# Mutations in a minibinder against an actinomycete response regulator

The target was a response regulator transcription factor from Actinomycetes, possibly a single domain of it.

Target sequence: MIFGPSIARRVDALLSGGPEDLPNLPFPQLTDREREVLDLIAAGLANPQICDKLGLAVKTVGNHISSIFAKLQVADRAQAIVRARDAGLGR

Starting minibinder sequence: PSEEDIIQALTQQMAKDLKERLYKFMRKRGVSEKDVHVDVQIDYKPEKDGNYKFEVHIQIRYKRRRLKLVFKAKNLKELIRIYREAMLDLANNQ

All structures and effects here are computational: a prediction, rather than an assay, decided each outcome.

## Step 1: Phe25Tyr

Phe25Tyr, in the binder's first helix, left predicted affinity essentially unchanged. Both rings rested against target Ala8, Val11 and Asp12. Tyrosine added a hydrogen bond to Asp12, and binder Glu55 gained a salt bridge to target Arg33, but binder Arg29 lost its packing against Asp12. The starting design remained the current lead.

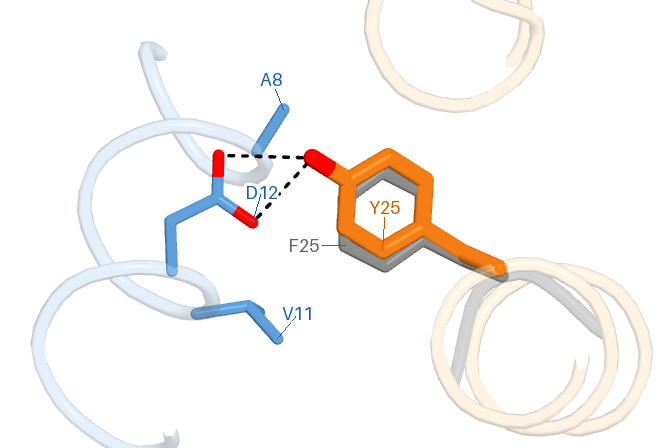
Phe25Tyr beside target Ala8, Val11 and Asp12, with the old side chain in gray, the new one in orange and target residues in blue. Here and below, any dashes link polar atoms that lie close in one sampled model; some don't hold up in repeat predictions, and the text doesn't count them.

## Step 2: Leu90Val

In the second helix, Leu90Val was computed to be neutral and was not kept. Leucine had reached target Ile7 and Ala8, whereas the shorter valine reached only Ile7, and binder Phe25 lost contact with target Asp12. This hydrophobic patch apparently tolerated a small loss of bulk.

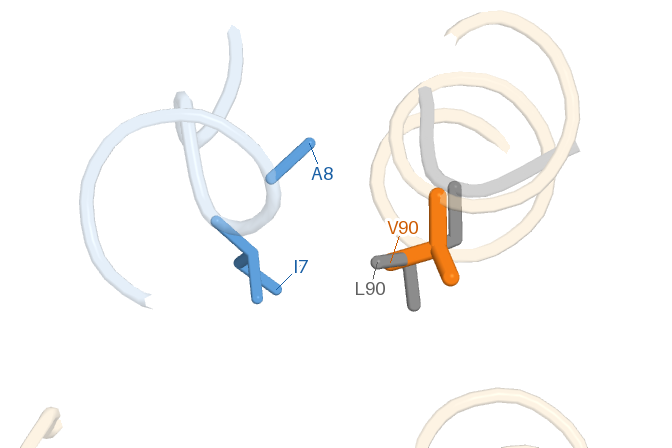
Leu90Val with target Ile7 and Ala8.

## Step 3: Tyr44Phe and Gln59Glu

Predicted affinity increased with Tyr44Phe in the first strand and Gln59Glu in the second, and this double mutant became the current lead. Phe44 preserved the packing and backbone-to-backbone hydrogen bond with target Ala57, while adding contact with target Lys59 and a hydrogen bond from its backbone to target Thr60.

Binder Glu59 stayed against target Thr31 but bonded to the backbone of target Asp32 instead of Leu30. A carboxylate is a good acceptor for a backbone amide, which may have offset the nearby negative charge of Asp32. Elsewhere, binder Glu85 met target Ile2, and binder Arg61 left target Pro28. Neither mutation was tested alone, so the gain belonged to the pair.

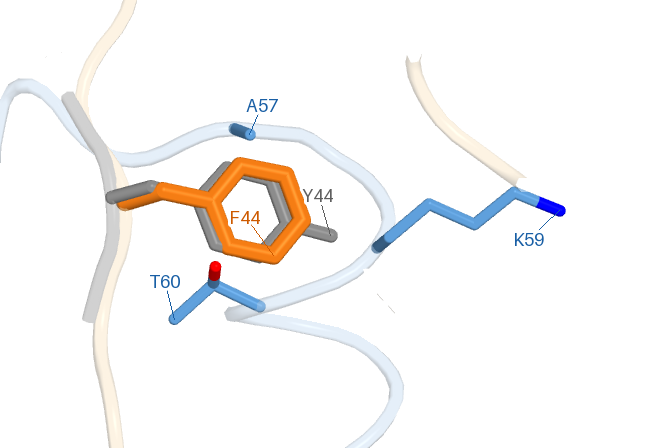
Tyr44Phe with target Ala57, Lys59 and Thr60.

## Step 4: Gln8Asp

Gln8Asp, in the first helix, was predicted to stabilize the complex greatly and was carried forward. Like glutamine, aspartate lay against target Lys59 and hydrogen-bonded to target Asn63, so the contacts alone did not explain the gain. A plausible reason was electrostatic, since the new carboxylate joined binder Glu4 and Asp5 around the positively charged lysine.

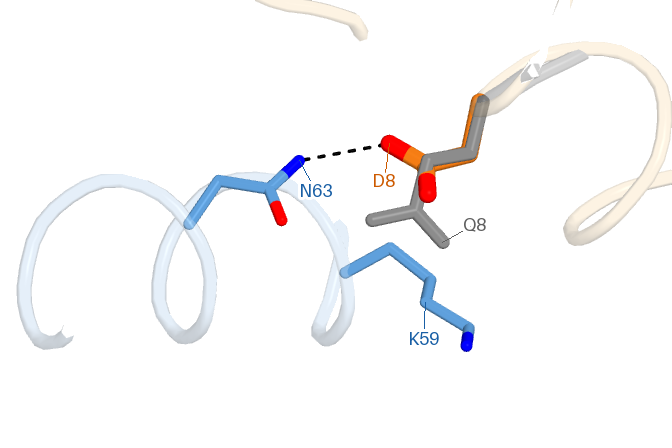
Gln8Asp with target Lys59 and Asn63.

## Step 5: Lys68His

The third-strand mutation Lys68His made no appreciable difference to predicted affinity. A salt bridge with target Asp32 gave way to a hydrogen bond with the same residue, suggesting that a polar partner sufficed here without a full positive charge. The current lead kept lysine.

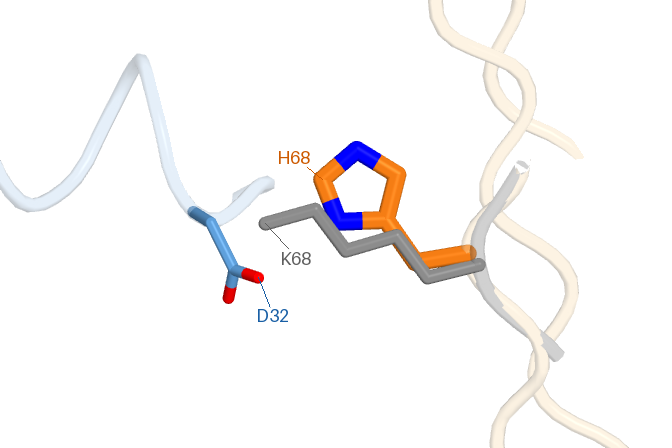
Lys68His with target Asp32.

## Step 6: Asp5Arg and Leu22Met

Together, Asp5Arg and Leu22Met in the binder's first helix were computed to be neutral, and neither was retained. Arg5 lost the salt bridge to target Lys59 and found no stable partner, but binder Asp8 formed its own bridge to that lysine, possibly compensating. Binder residue 22 only grazed target Ile7 and Val11 with either side chain.

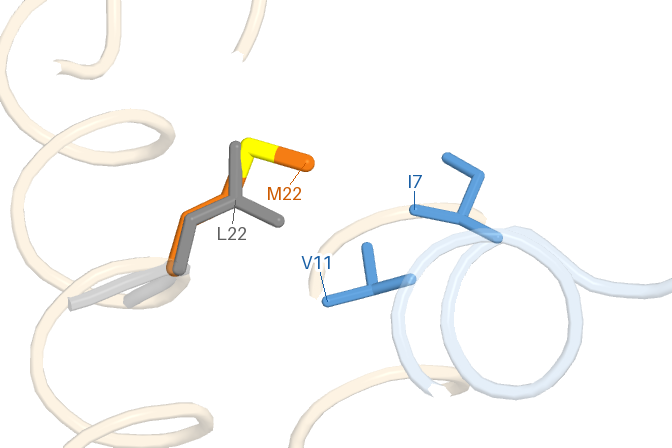
Binder Leu22Met with target Ile7 and Val11.

## Step 7: Glu85Trp

With Glu85Trp in the second helix, predicted affinity stayed level. Glutamate had touched target Met1 and Ile2 and hydrogen-bonded to their backbone. Tryptophan instead lay against target Met1, Phe3 and Ile7, and binder Ile82 also reached Phe3. Exchanging polar bonds for nonpolar contact appeared to be an even trade, and the mutation was dropped.

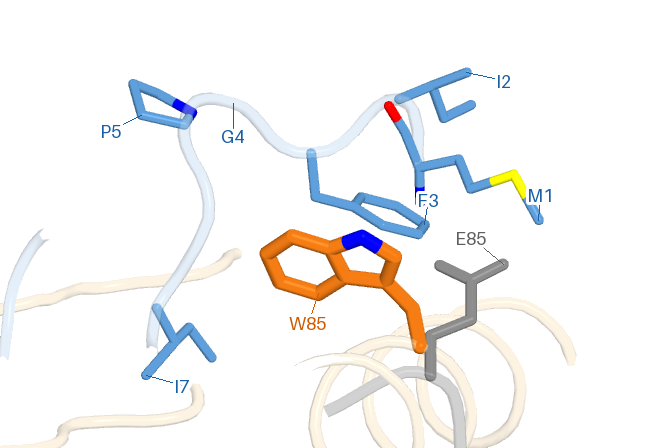
Glu85Trp with target Met1, Ile2, Phe3, Gly4, Pro5 and Ile7.

## Step 8: Arg64His

Arg64His, in a binder loop, was predicted neither to stabilize nor to destabilize the complex and was not adopted. Both side chains merely brushed target Glu20 and Leu22, consistent with a peripheral position. Binder Asp89 lost its packing against target Ser6 at no evident cost.

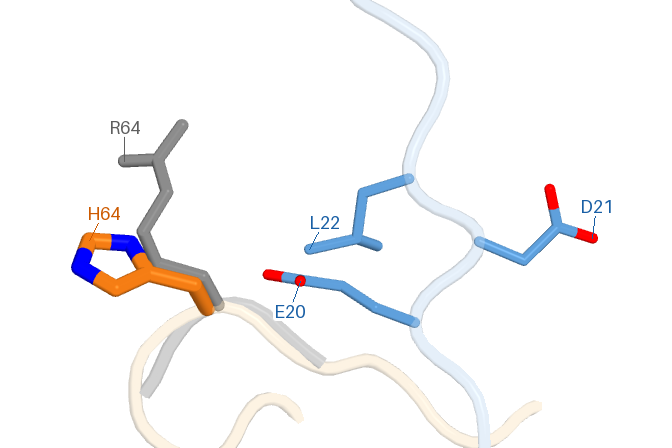
Arg64His with target Glu20, Asp21 and Leu22.

## Step 9: Lys45Gly

Lys45Gly, in the first strand, was computed to be favorable and entered the current lead. Lysine had leaned on target Gly55 and Leu56, whereas glycine made only marginal contact with that loop. Binder Glu4 gained contact with target Ala57 as binder Pro46 drew away from it.

Removing the side chain may have let the strand settle differently against the loop. It also removed a positive charge that had been close to target Arg33 in the starting model, although the contacts established neither explanation.

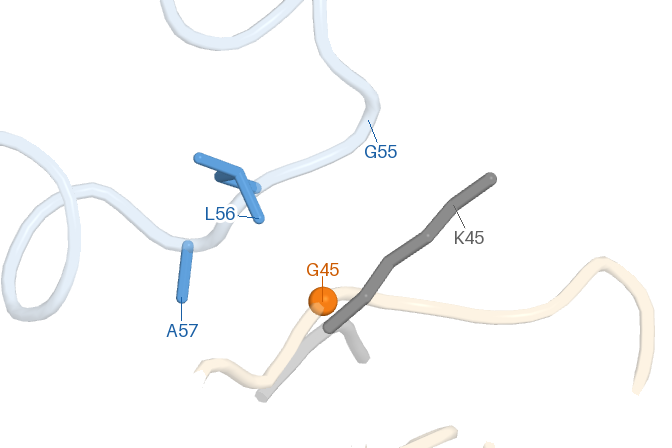
Lys45Gly with target Gly55, Leu56 and Ala57.

## Step 10: Glu4Gln and Arg65Gly

With Glu4Gln in the first helix and Arg65Gly in the third strand, predicted affinity was far lower, and the pair was discarded. Gln4 did not maintain glutamate's contacts with target Ala57 and Lys59. Gly65 lost arginine's hydrogen bond to the backbone of target Leu14 and its packing against target Gly17 and Gly18.

The binder also shifted on the target, separating binder Asp5 and Asp8 from target Lys59 and breaking the bond between Asp8 and target Asn63. Weakening separate parts of the interface at once may have caused the shift, but each mutation's share was unresolved.

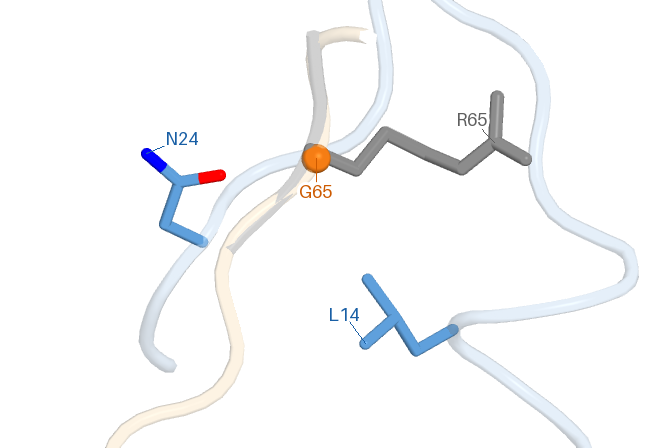
Arg65Gly with target Leu14 and Asn24, the previous binder overlaid on the new pose.

## Step 11: Gln41Asp and Arg81Glu

Combining Gln41Asp in the first strand with Arg81Glu in the second helix had no clear effect on predicted affinity. Asp41 still touched target His64, but it lost glutamine's hydrogen bonds to target Thr31 and Glu34 and placed a like charge near the latter. Binder Gln12 also lost its bond to target Asn63, while residue 81 had no stable partner in either form. The contacts did not explain why these losses were tolerated. Neither mutation was kept.

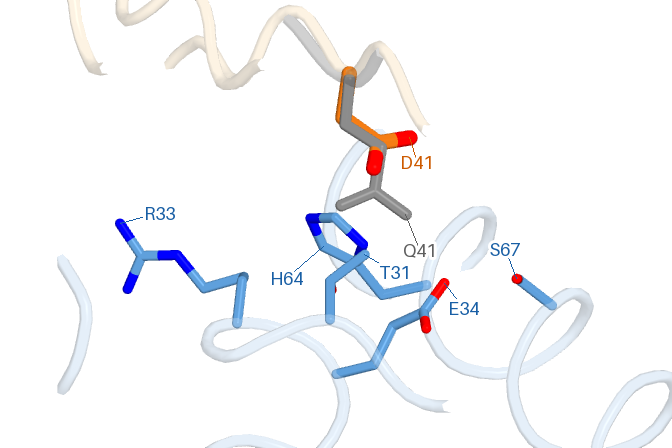
Gln41Asp with target Thr31, Arg33, Glu34, His64 and Ser67.

## Step 12: Glu55Ser

Predicted affinity held steady after Glu55Ser in the second strand. Serine gave up the salt bridge to target Arg33 and formed nothing lasting in its place. Binder Asp43 also paired with Arg33 in the current lead, which may have made the glutamate redundant. The mutation was set aside.

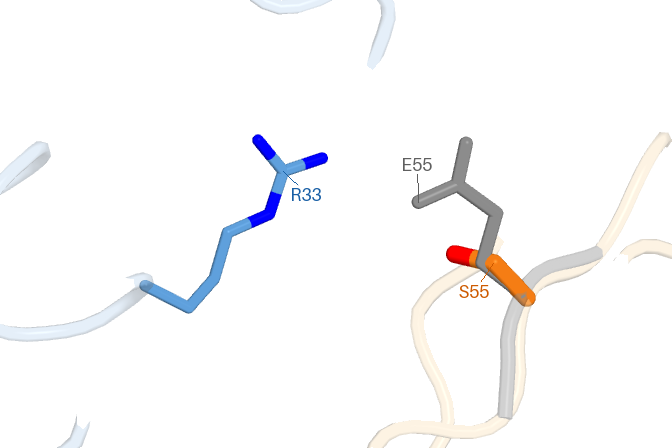
Glu55Ser with target Arg33.

## Step 13: Phe25Leu

Phe25Leu was computed to be neutral and was not carried forward. Leucine still covered target Ala8 and Val11 but no longer reached Asp12. Contacts from binder Gln12 to target Asn63 and from binder Arg65 to target Gly18 also lapsed. Taken with Phe25Tyr, this suggested that a sizeable hydrophobic group served here whether or not it was aromatic.

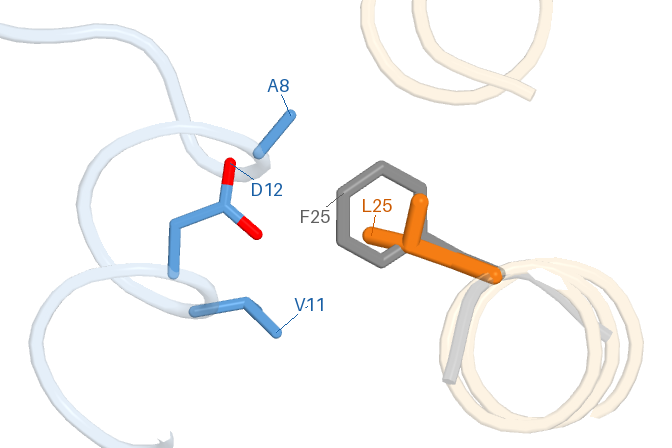
Phe25Leu with target Ala8, Val11 and Asp12.

## Step 14: Glu59Asn

Glu59Asn, in the binder's second strand, decreased predicted affinity, so glutamate stayed. Asparagine remained against target Thr31 but lost the hydrogen bond to the backbone of target Asp32. Binder Gln41 lost its bond to Thr31, and binder Arg66 exchanged its salt bridge with Asp32 for a bond to the backbone of target Pro28. The shorter, uncharged side chain probably could not support this polar network.

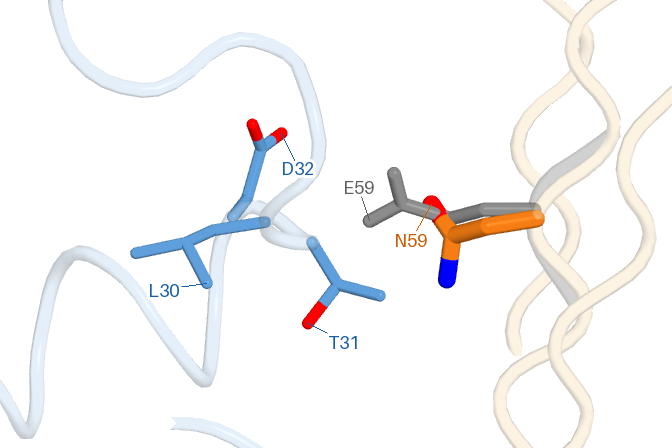
Glu59Asn with target Leu30, Thr31 and Asp32.

## Step 15: Glu85Leu

No change in predicted affinity was evident for Glu85Leu, which was not retained. In the current lead, glutamate lay against target Ile2 and Phe3, whereas leucine only skimmed Met1. As with tryptophan, the result implied that contact between this position and the start of the target chain mattered little.

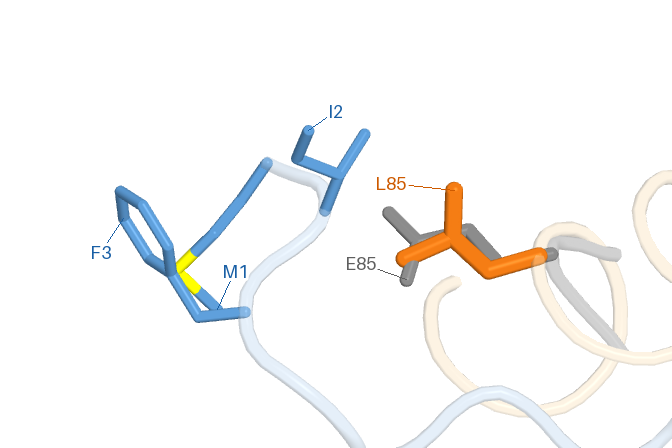
Glu85Leu with target Met1, Ile2 and Phe3.

## Step 16: Leu69Phe

In the third strand, Leu69Phe gave about the same predicted affinity as the current lead. Both side chains sat against target Ile7 and Arg10, so the larger ring was accommodated without finding a new partner. Leucine was kept.

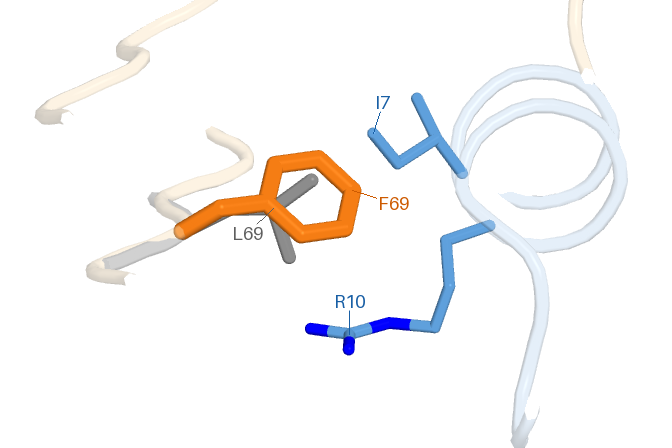
Leu69Phe with target Ile7 and Arg10.

## Step 17: Glu4Trp and Glu85Met

Glu4Trp and Glu85Met were jointly predicted to destabilize the complex and were rejected. Trp4 touched target Ala57 but lost Lys59, and Met85 touched target Phe3 but lost Ile2. A new salt bridge between binder Arg64 and target Asp21 did not make up the difference. Because position 85 had tolerated other nonpolar residues, losing the acid beside target Lys59 was the likelier cause, though no single mutant confirmed it.

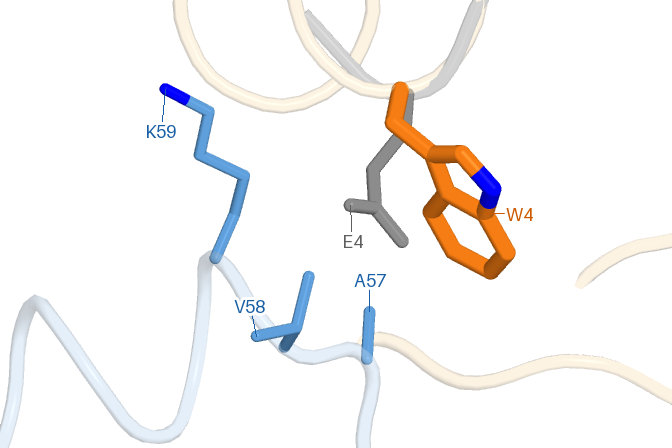
Glu4Trp with target Ala57, Val58 and Lys59.

## Step 18: Pro46Gly

Pro46Gly, in the first strand, left predicted affinity about where it was and was not adopted. Proline made only glancing contact with target Gly55, Leu56 and Ala57, and glycine with Gly55 alone, so there was probably little packing to lose. The bond from binder Gln12 to target Asn63 disappeared.

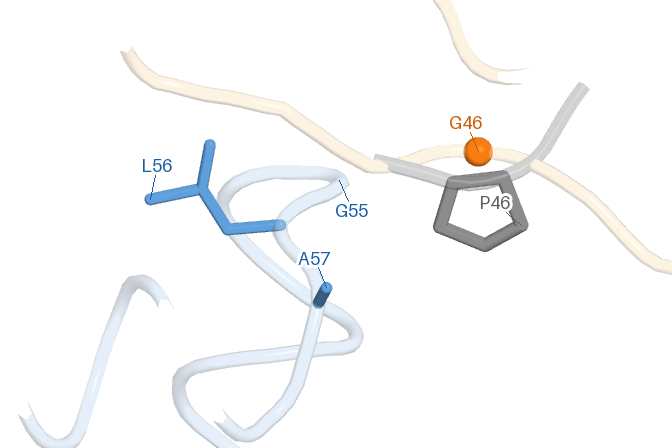
Pro46Gly with target Gly55, Leu56 and Ala57.

## Step 19: Arg81Val

The second-helix mutation Arg81Val was computed to be neither favorable nor unfavorable, and arginine remained. Neither side chain engaged the target consistently. Binder Gln12 again lost its hydrogen bond to target Asn63 without a penalty, suggesting that this bond contributed little.

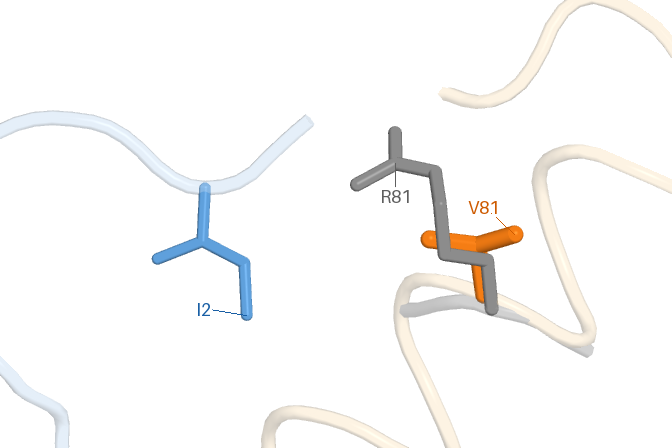
Arg81Val with target Ile2.

## The design with Gln8Asp, Tyr44Phe, Lys45Gly and Gln59Glu

The best design combined the mutations from steps 3, 4 and 9. Its predicted affinity was far higher than that of the starting design, and its interface was modelled with confidence.

Final sequence: PSEEDIIDALTQQMAKDLKERLYKFMRKRGVSEKDVHVDVQIDFGPEKDGNYKFEVHIEIRYKRRRLKLVFKAKNLKELIRIYREAMLDLANNQ

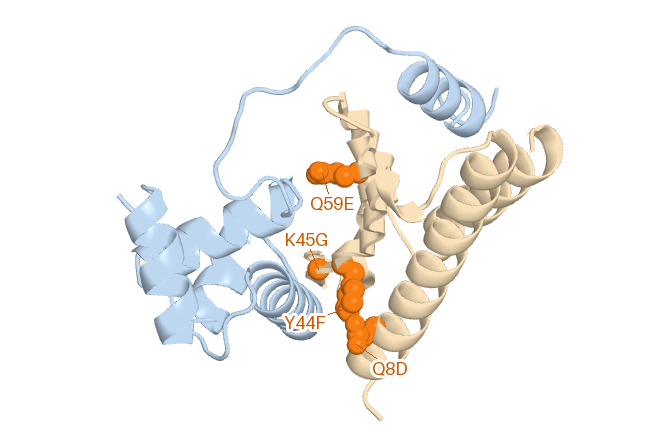
The whole final complex, with the target in pale blue, the binder in pale orange and side chains that differ from the start as orange spheres.

## What the predictions favored

The predictions favored acidic side chains around target Lys59. Aspartate at binder position 8 gave the largest gain, and both variants that replaced binder Glu4 had lower predicted affinity, although each carried a second mutation. Along target Gly55 to Thr60, the preferred strand had glycine at position 45 and a backbone hydrogen bond from Phe44 to target Ala57. Binder Glu59, introduced together with Phe44, reached the backbone of target Asp32 and was preferred to asparagine.

The target's hydrophobic face of Ile7, Ala8, Val11, Leu14 and Leu15 was covered by largely nonpolar binder residues, including those at 25, 26, 60, 62, 67, 69, 71 and 90. Conservative exchanges at 25, 69 and 90 were neutral, and the others were not varied. Binder Asp43, also untested, paired with target Arg33, while binder Arg66 and Lys68 complemented target Asp32.

Mutations at binder positions 55, 64, 81 and 85 offered no predicted gain, and neither did larger aromatic groups. The changes to avoid were a short, neutral amide at binder position 59 and combinations that removed the acid at position 4, especially alongside loss of binder Arg65 and its hydrogen bond to the backbone of target Leu14.